Q: The target is a polymerase beta nucleotidyltransferase domain-containing protein from Mucilaginibacter: MQSIAKYQQLMLPVLKKYQIRRASIFGSVAKGYDTAESDVDLLIETEPGFTLFNLLQLEEEMATLLHKRVDLVEFDAIKQSIKEEVLQSAVVIL

The starting nanobody, numbered sequentially along its chain, is: DVQLQASGGGSVQAGGSLRLSCVASQNIDDFLSTGWYRQVPGSQRERVALIRYDRTEYAGSVEGRFTISRDNAKNSIYLQMNNLKPEDSAVYYCRAKGADVYWGQGTQVTVSS

Computed backbone of the complex, before any changes:
């Protein structure tokens, strides 16, 4: 939980810069078993017109900021087969 | 529980080719991404190739020489490695990302000059 608060504090200005409407951390960070080598997994809800180019730019900026790989997943891109598990573990940060 | 079984590593001379395979225990189309990473002793695992959003991404050092592909019917992802260089020597790991991240066992690739 301490790592979630740290990531949230660092990421919020960047998320707002890209006009992200909602964001949640999921995966190992959300479940509390992340390591120094773990990715930061982020579920996002975007405004209409948000492009894949915007997503990749945001990922790169986040990776530079956090010195870790950040995997962004748009809510509408979640495969139905894993959607429930992702949402159950997600911790809202924005 | 997801299991990944990697194979295809071995020793080759520089300029040679290898094909790595990774078989998943579930439908690979269900993952958010699938790909290959590699690690030399003393370094972090580095991304080599990735499929996500039905697009491919490559590390700059392998672009044009390596090709990632998948076969959903066989629940498999592949890495075709051509024009191998000694710098490509590493343990290669397949990785699948769903709600969690899953790693296969490493498979050693050794490229001699």
């Amino acid at each position: 939980m301490q790592s979630i608060a740290k990531y949230q504090q660092l990421m919020l200005p960047v998320l707002k810069k890209y006009q992200i409407r909602r964001a949640s951390i999921f995966g190992s960070v959300a479940k509390g078993y992340d390591t120094a080598e773990s990715d930061v997994d982020l579920l996002i809800e975007t405004e209409p017109g948000f492009t894949l180019f915007n997503l990749l730019q945001l990922e790169e900026e986040m990776a530079t900021l956090l010195h870790k790989r950040v995997d962004l997943v748009e809510f509408d891109a979640i495969k139905q087969s894993i959607k429930e598990e992702v949402l159950q573990s997600a911790v809202v940060i924005l | 529980d997801v299991q990944l079984q990697a194979s295809g590593g071995g020793s080759v001379q520089a300029g040679g080719s290898l094909r790595l395979s990774c078989v998943a225990s579930q439908n690979i189309d269900d993952f958010l991404s699938t790909g290959w990473y590699r690690q030399v002793p003393g370094s972090q695992r580095e991304r080599v190739a990735l499929i996500r959003y039905d697009r491919t991404e490559y590390a700059g050092s392998v672009e044009g020489r390596f090709t990632i592909s998948r076969d959903n019917a066989k629940n498999s992802i592949y890495l075709q490695m051509n024009n191998l260089k000694p710098e490509d020597s590493a343990v290669y790991y397949c990785r699948a990302k769903g709600a969690d991240v899953y790693w296969g066992q490493g498979t050693q690739v050794t490229v001699s000059s």

All structures and effects here are computed predictions for the interface, not measurements.

What does R52I/K97T do in the first round?

A: Predicted affinity decreases, and no reliable binding pose emerges. Originally, R52 in CDR2 forms a salt bridge with target E59, and K97 in CDR3 pairs with target D41 and D71. Neutral side chains cannot make these bridges, though either loss could be responsible.

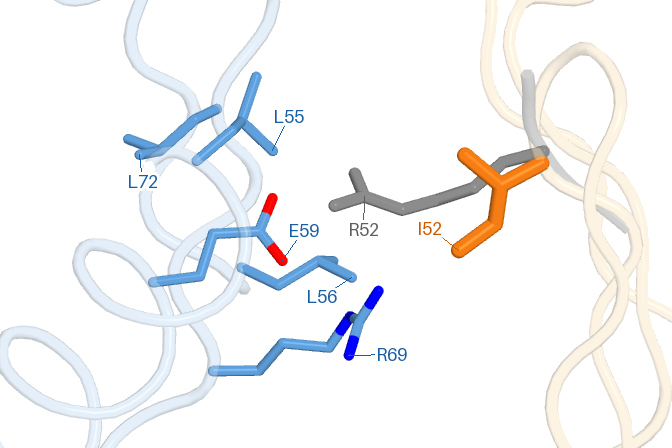
R52I overlaid on the parent pose near target E59 and R69, with the old side chain gray, the new one orange and target residues blue. These views use one predicted model apiece and draw its polar contacts as dashes; the description keeps to bonds found in a majority of the models.

Q: What about Y53D in CDR2?

A: It is predicted to impair binding. Y53 lies against target L52 and L55 and hydrogen-bonds to the backbone of L72. The variant's placement is uncertain, but a small, charged aspartate probably suits those leucines poorly.

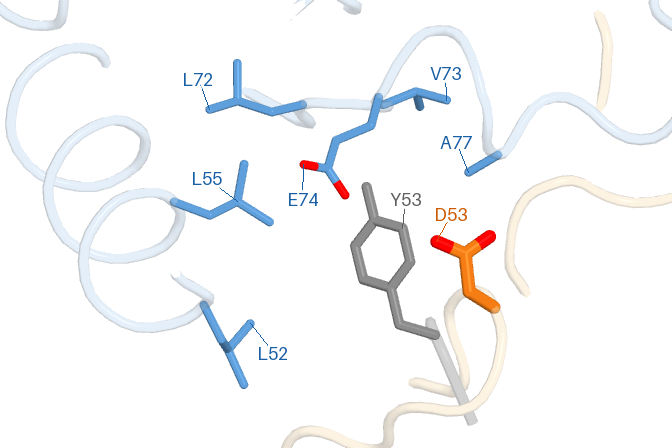
Y53D with target L52, L55 and L72.

Q: And G98I in CDR3?

A: The calculation disfavors it and finds no convincing pose. G98 only grazes target F26 and I82. A branched side chain may crowd the loop, but the contacts do not settle this.

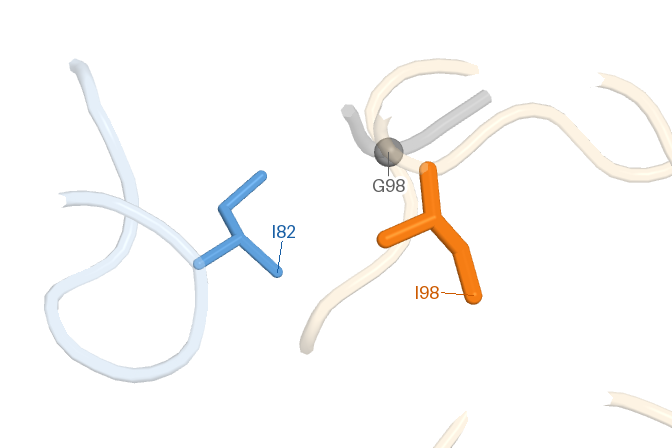
G98I beside target I82.

Q: How does R55Y/G98R fare?

A: The modelled interaction gets stronger, making this the parent sequence. In CDR2, R55 hardly reaches target L52, whereas tyrosine rests against both L52 and L56. R98 lies along target I82 and forms a salt bridge with E85, while binder A99 gains contact with V86. Either mutation could contribute.

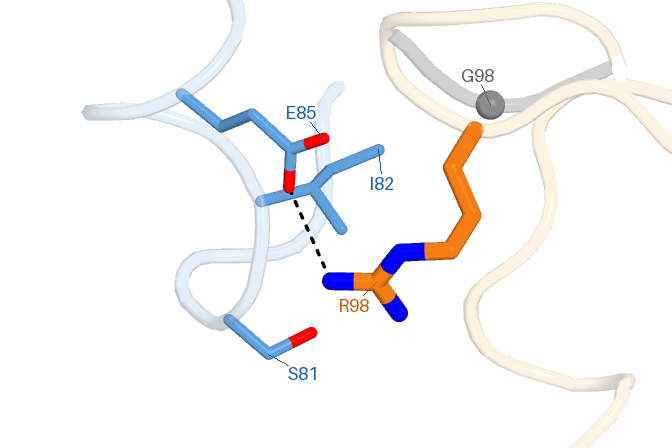
G98R with target S81, I82 and E85.

Q: What happens with L32D in CDR1?

A: Predicted affinity decreases sharply, with no dependable pose. L32 sits among target F26, V73 and I82, and burying a carboxylate in that hydrophobic patch is likely to be costly.

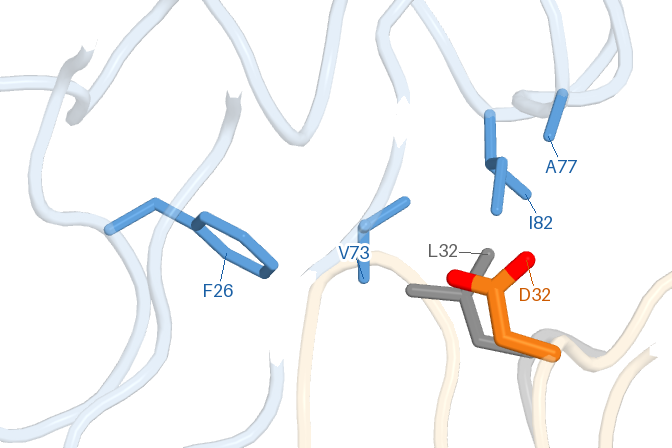
L32D overlaid on the parent pose near target F26, V73 and I82.

Q: What does removing a hydroxyl with Y55F do?

A: Predicted affinity is essentially unchanged, and the parent keeps tyrosine. Phenylalanine retains target L52 but loses L56, and binder R98 loses contact with I82. The hydroxyl appears dispensable in this background.

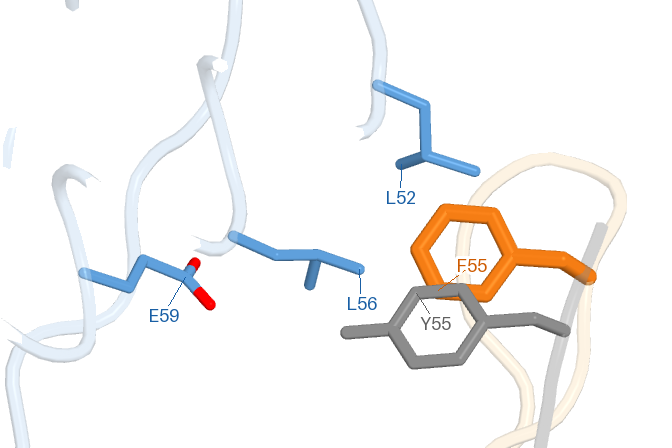
Y55F with target L52, L56 and E59.

Q: And L32I/Y55R/R98G/D100G?

A: This combination is strongly disfavored by the calculation, and its pose is unresolved. It undoes the R55Y/G98R pair and reshapes the leucine in the hydrophobic patch. It also removes CDR3 residue D100, which forms a salt bridge with target K31 and a hydrogen bond with Y33. No single mutation can be blamed.

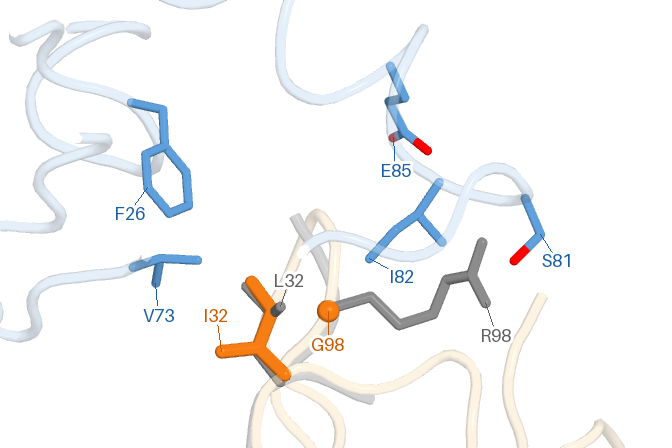
L32I and R98G with target F26, V73, I82 and E85.

Q: What comes of the charge reversal D54R in CDR2?

A: Predicted affinity increases, and the mutation joins the parent sequence. D54 has no stable partner, but arginine lies against target L52 and E74 and forms a salt bridge with the latter. Binder Y53 also gains contact with A77. Arginine's long chain and positive tip plausibly suit a spot where hydrophobic and acidic surfaces meet.

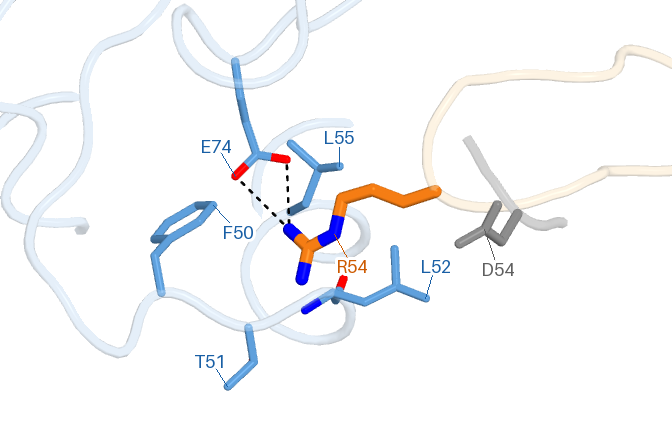
D54R with target L52, L55 and E74.

Q: What about I28L in CDR1?

A: It is predicted to improve binding and is carried forward. Neither side chain makes lasting contact with the target. Elsewhere, binder Y53 gains contact with V73 and hydrogen bonds to E74, while binder D30 loses its packing against K79 and I82. The effect may be indirect, as the contacts give no clear explanation.

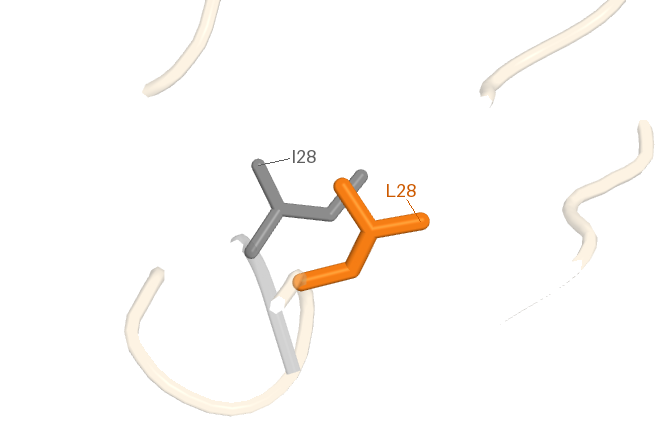
I28L, with no target residue near enough to draw.

Q: How does R54T/E57G/A99V/D100T turn out?

A: The modelled interaction gets much weaker, without a trustworthy pose. The parent has salt bridges from R54, E57 and D100 to target E74, R69 and K31, respectively, and the replacements can form none of them. A99V also adds bulk beside target E85 and V86. The lost charges are plausible causes but cannot be separated.

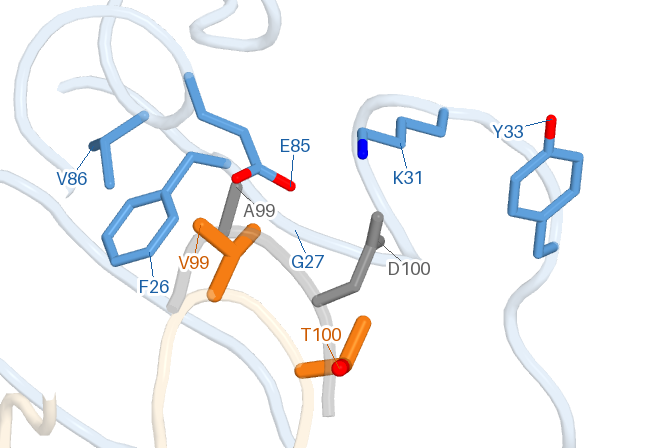
A99V and D100T with target K31, Y33, E85 and V86.

Q: And R54G/Y55R?

A: Predicted affinity decreases substantially. Glycine gives up R54's contacts with target L52 and E74. R55 still touches L52 but lacks the tyrosine's L56 contact and the hydrogen bond it makes to E59 in this parent. Binder Y53 also loses V73 and its backbone hydrogen bond to E74, suggesting a wider disturbance of CDR2.

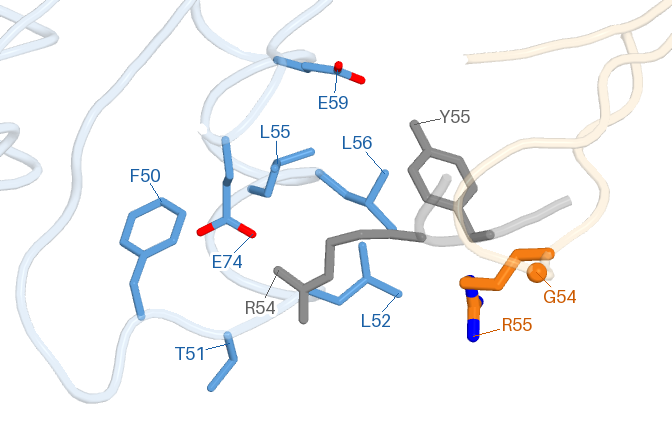
R54G and Y55R with target L52, L56, E59 and E74.

Q: What does T34V/R52K/Y53I/R98K do?

A: The calculation favors it, so it becomes the parent sequence. K52 forms a salt bridge with target D71 where arginine paired with E59. I53 touches only I78, giving up the tyrosine's broader packing and hydrogen bonds to E74. K98 preserves the E85 bridge, and CDR1 position 34 still has no steady target contact. Binder R95 loses its bridge to D39, and A99 its contact with E85. These contacts do not explain the gain, and no one mutation can take the credit.

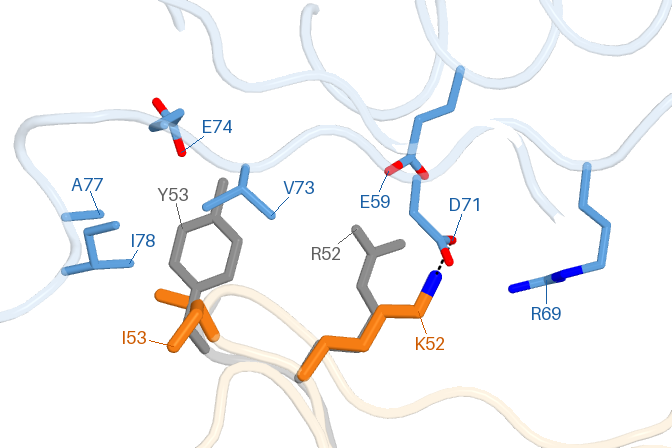
R52K and Y53I with target E59, D71, E74 and I78.

Q: What about R54G alone?

A: The modelled interaction gets weaker. Arginine lies against target L52, L55 and E74, with a salt bridge to E74, whereas glycine merely brushes L52. This supports a direct contribution from the arginine side chain.

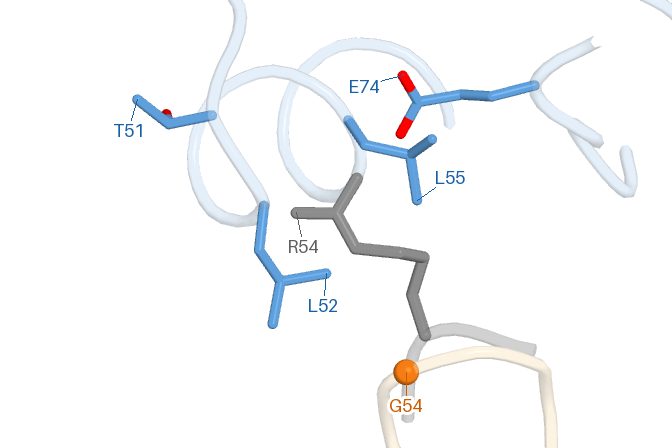
R54G with target L52, L55 and E74.

Q: How about F31W/L32W in CDR1?

A: The pair is predicted to impair binding severely. W31 loses the phenylalanine's faint contact with target I82. W32 keeps F26 and V73 and reaches D71, but loses I78 and I82, and binder I53 shifts from I78 to A77. Tryptophan may be too bulky for the patch, though neither mutation is tested alone.

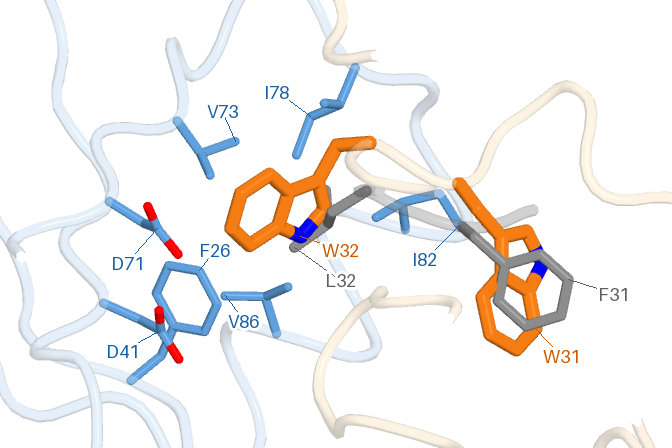
F31W and L32W with target F26, V73, I78 and I82.

Q: And F31V/L32R/K52E/K97D?

A: Predicted affinity decreases steeply, and the binder has no well-defined placement. F31V trims a marginal contact, while L32R introduces charge at the hydrophobic patch. K52E and K97D put acids where lysines paired with target D71 and, for K97, D41. Repulsion and buried charge could both contribute.

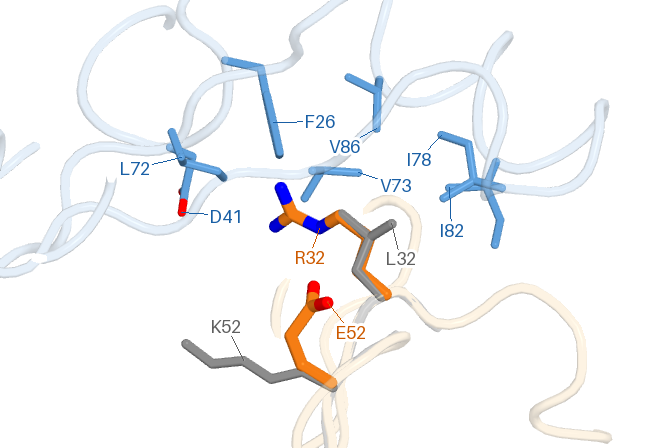
L32R and K52E overlaid on the parent pose near target F26, D41, V73 and I82.

Q: What does R54G/Y55R do in the current parent?

A: It is disfavored by the calculation. G54 again loses the E74 bridge and most of the leucine contact. R55 now touches target L56 and forms a salt bridge with E59, but loses L52. Since R54G alone is also disfavored, the share due to Y55R is unclear.

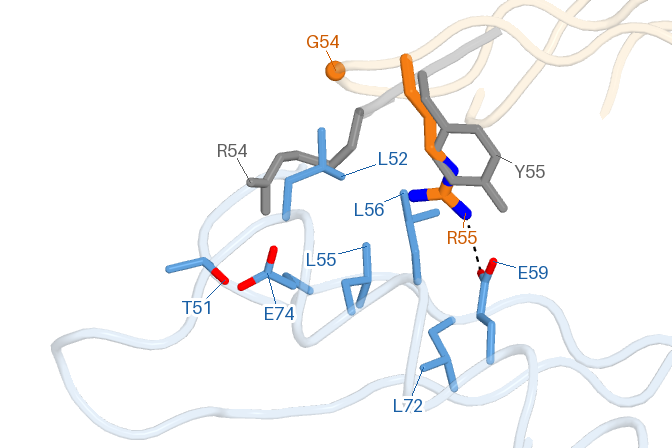
R54G and Y55R with target L52, L56, E59 and E74.

Q: And Y55I?

A: The mutation is predicted to impair binding. Isoleucine keeps target L56 but loses L52 and the E59 hydrogen bond. Binder R54 loses L55 and K97 loses D71, although framework R47 gains salt bridges to D39 and D71, and K52 gains one to E59. Given phenylalanine's earlier tolerance, an aromatic ring reaching L52 may matter more than the hydroxyl.

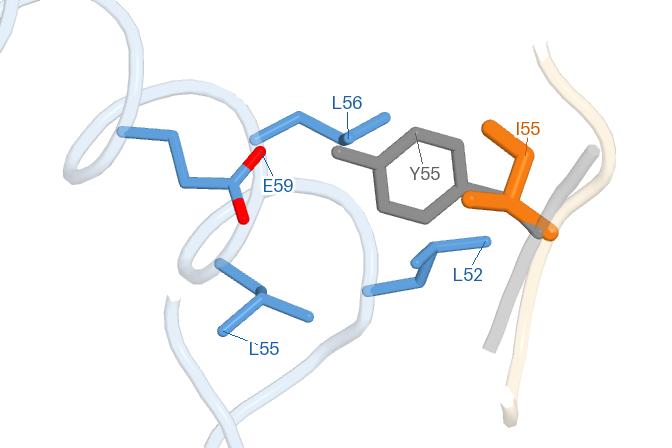
Y55I with target L52, L56 and E59.

Q: Which design is best overall?

A: The round 12 design, carrying I28L/T34V/R52K/Y53I/D54R/R55Y/G98K, has a confidently modelled interface and far higher predicted affinity than the start: DVQLQASGGGSVQAGGSLRLSCVASQNLDDFLSVGWYRQVPGSQRERVALIKIRYTEYAGSVEGRFTISRDNAKNSIYLQMNNLKPEDSAVYYCRAKKADVYWGQGTQVTVSS

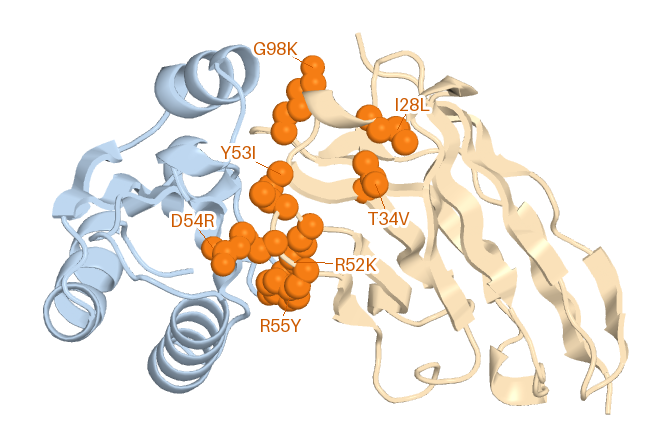
The final complex, with the target pale blue, the binder pale orange and side chains that differ from the start as orange spheres.

Q: What does this target want from a binder?

A: The predictions favor hydrophobic contacts flanked by complementary charges. Binder position 32 suits leucine, nestled among target F26, V73, I78 and I82. Position 55 suits an aromatic ring by target L52 and L56, and position 53 accommodates tyrosine or isoleucine. Arginine at 54 combines leucine contact with a salt bridge to target E74.

The favored designs also place positive side chains at 52 and 97, facing target D71 and D41, and at 98, facing E85. They retain binder D30, E57 and D100 opposite target K79, R69 and K31. Most of these charges are tested only in combination, and D30 is never varied, so their individual importance is less certain.

The calculations argue against aspartate at 32 or 53, glycine at 54, and isoleucine at 55 or 98. Combinations that put tryptophan or arginine at 32, or remove or reverse the paired charges, are also disfavored.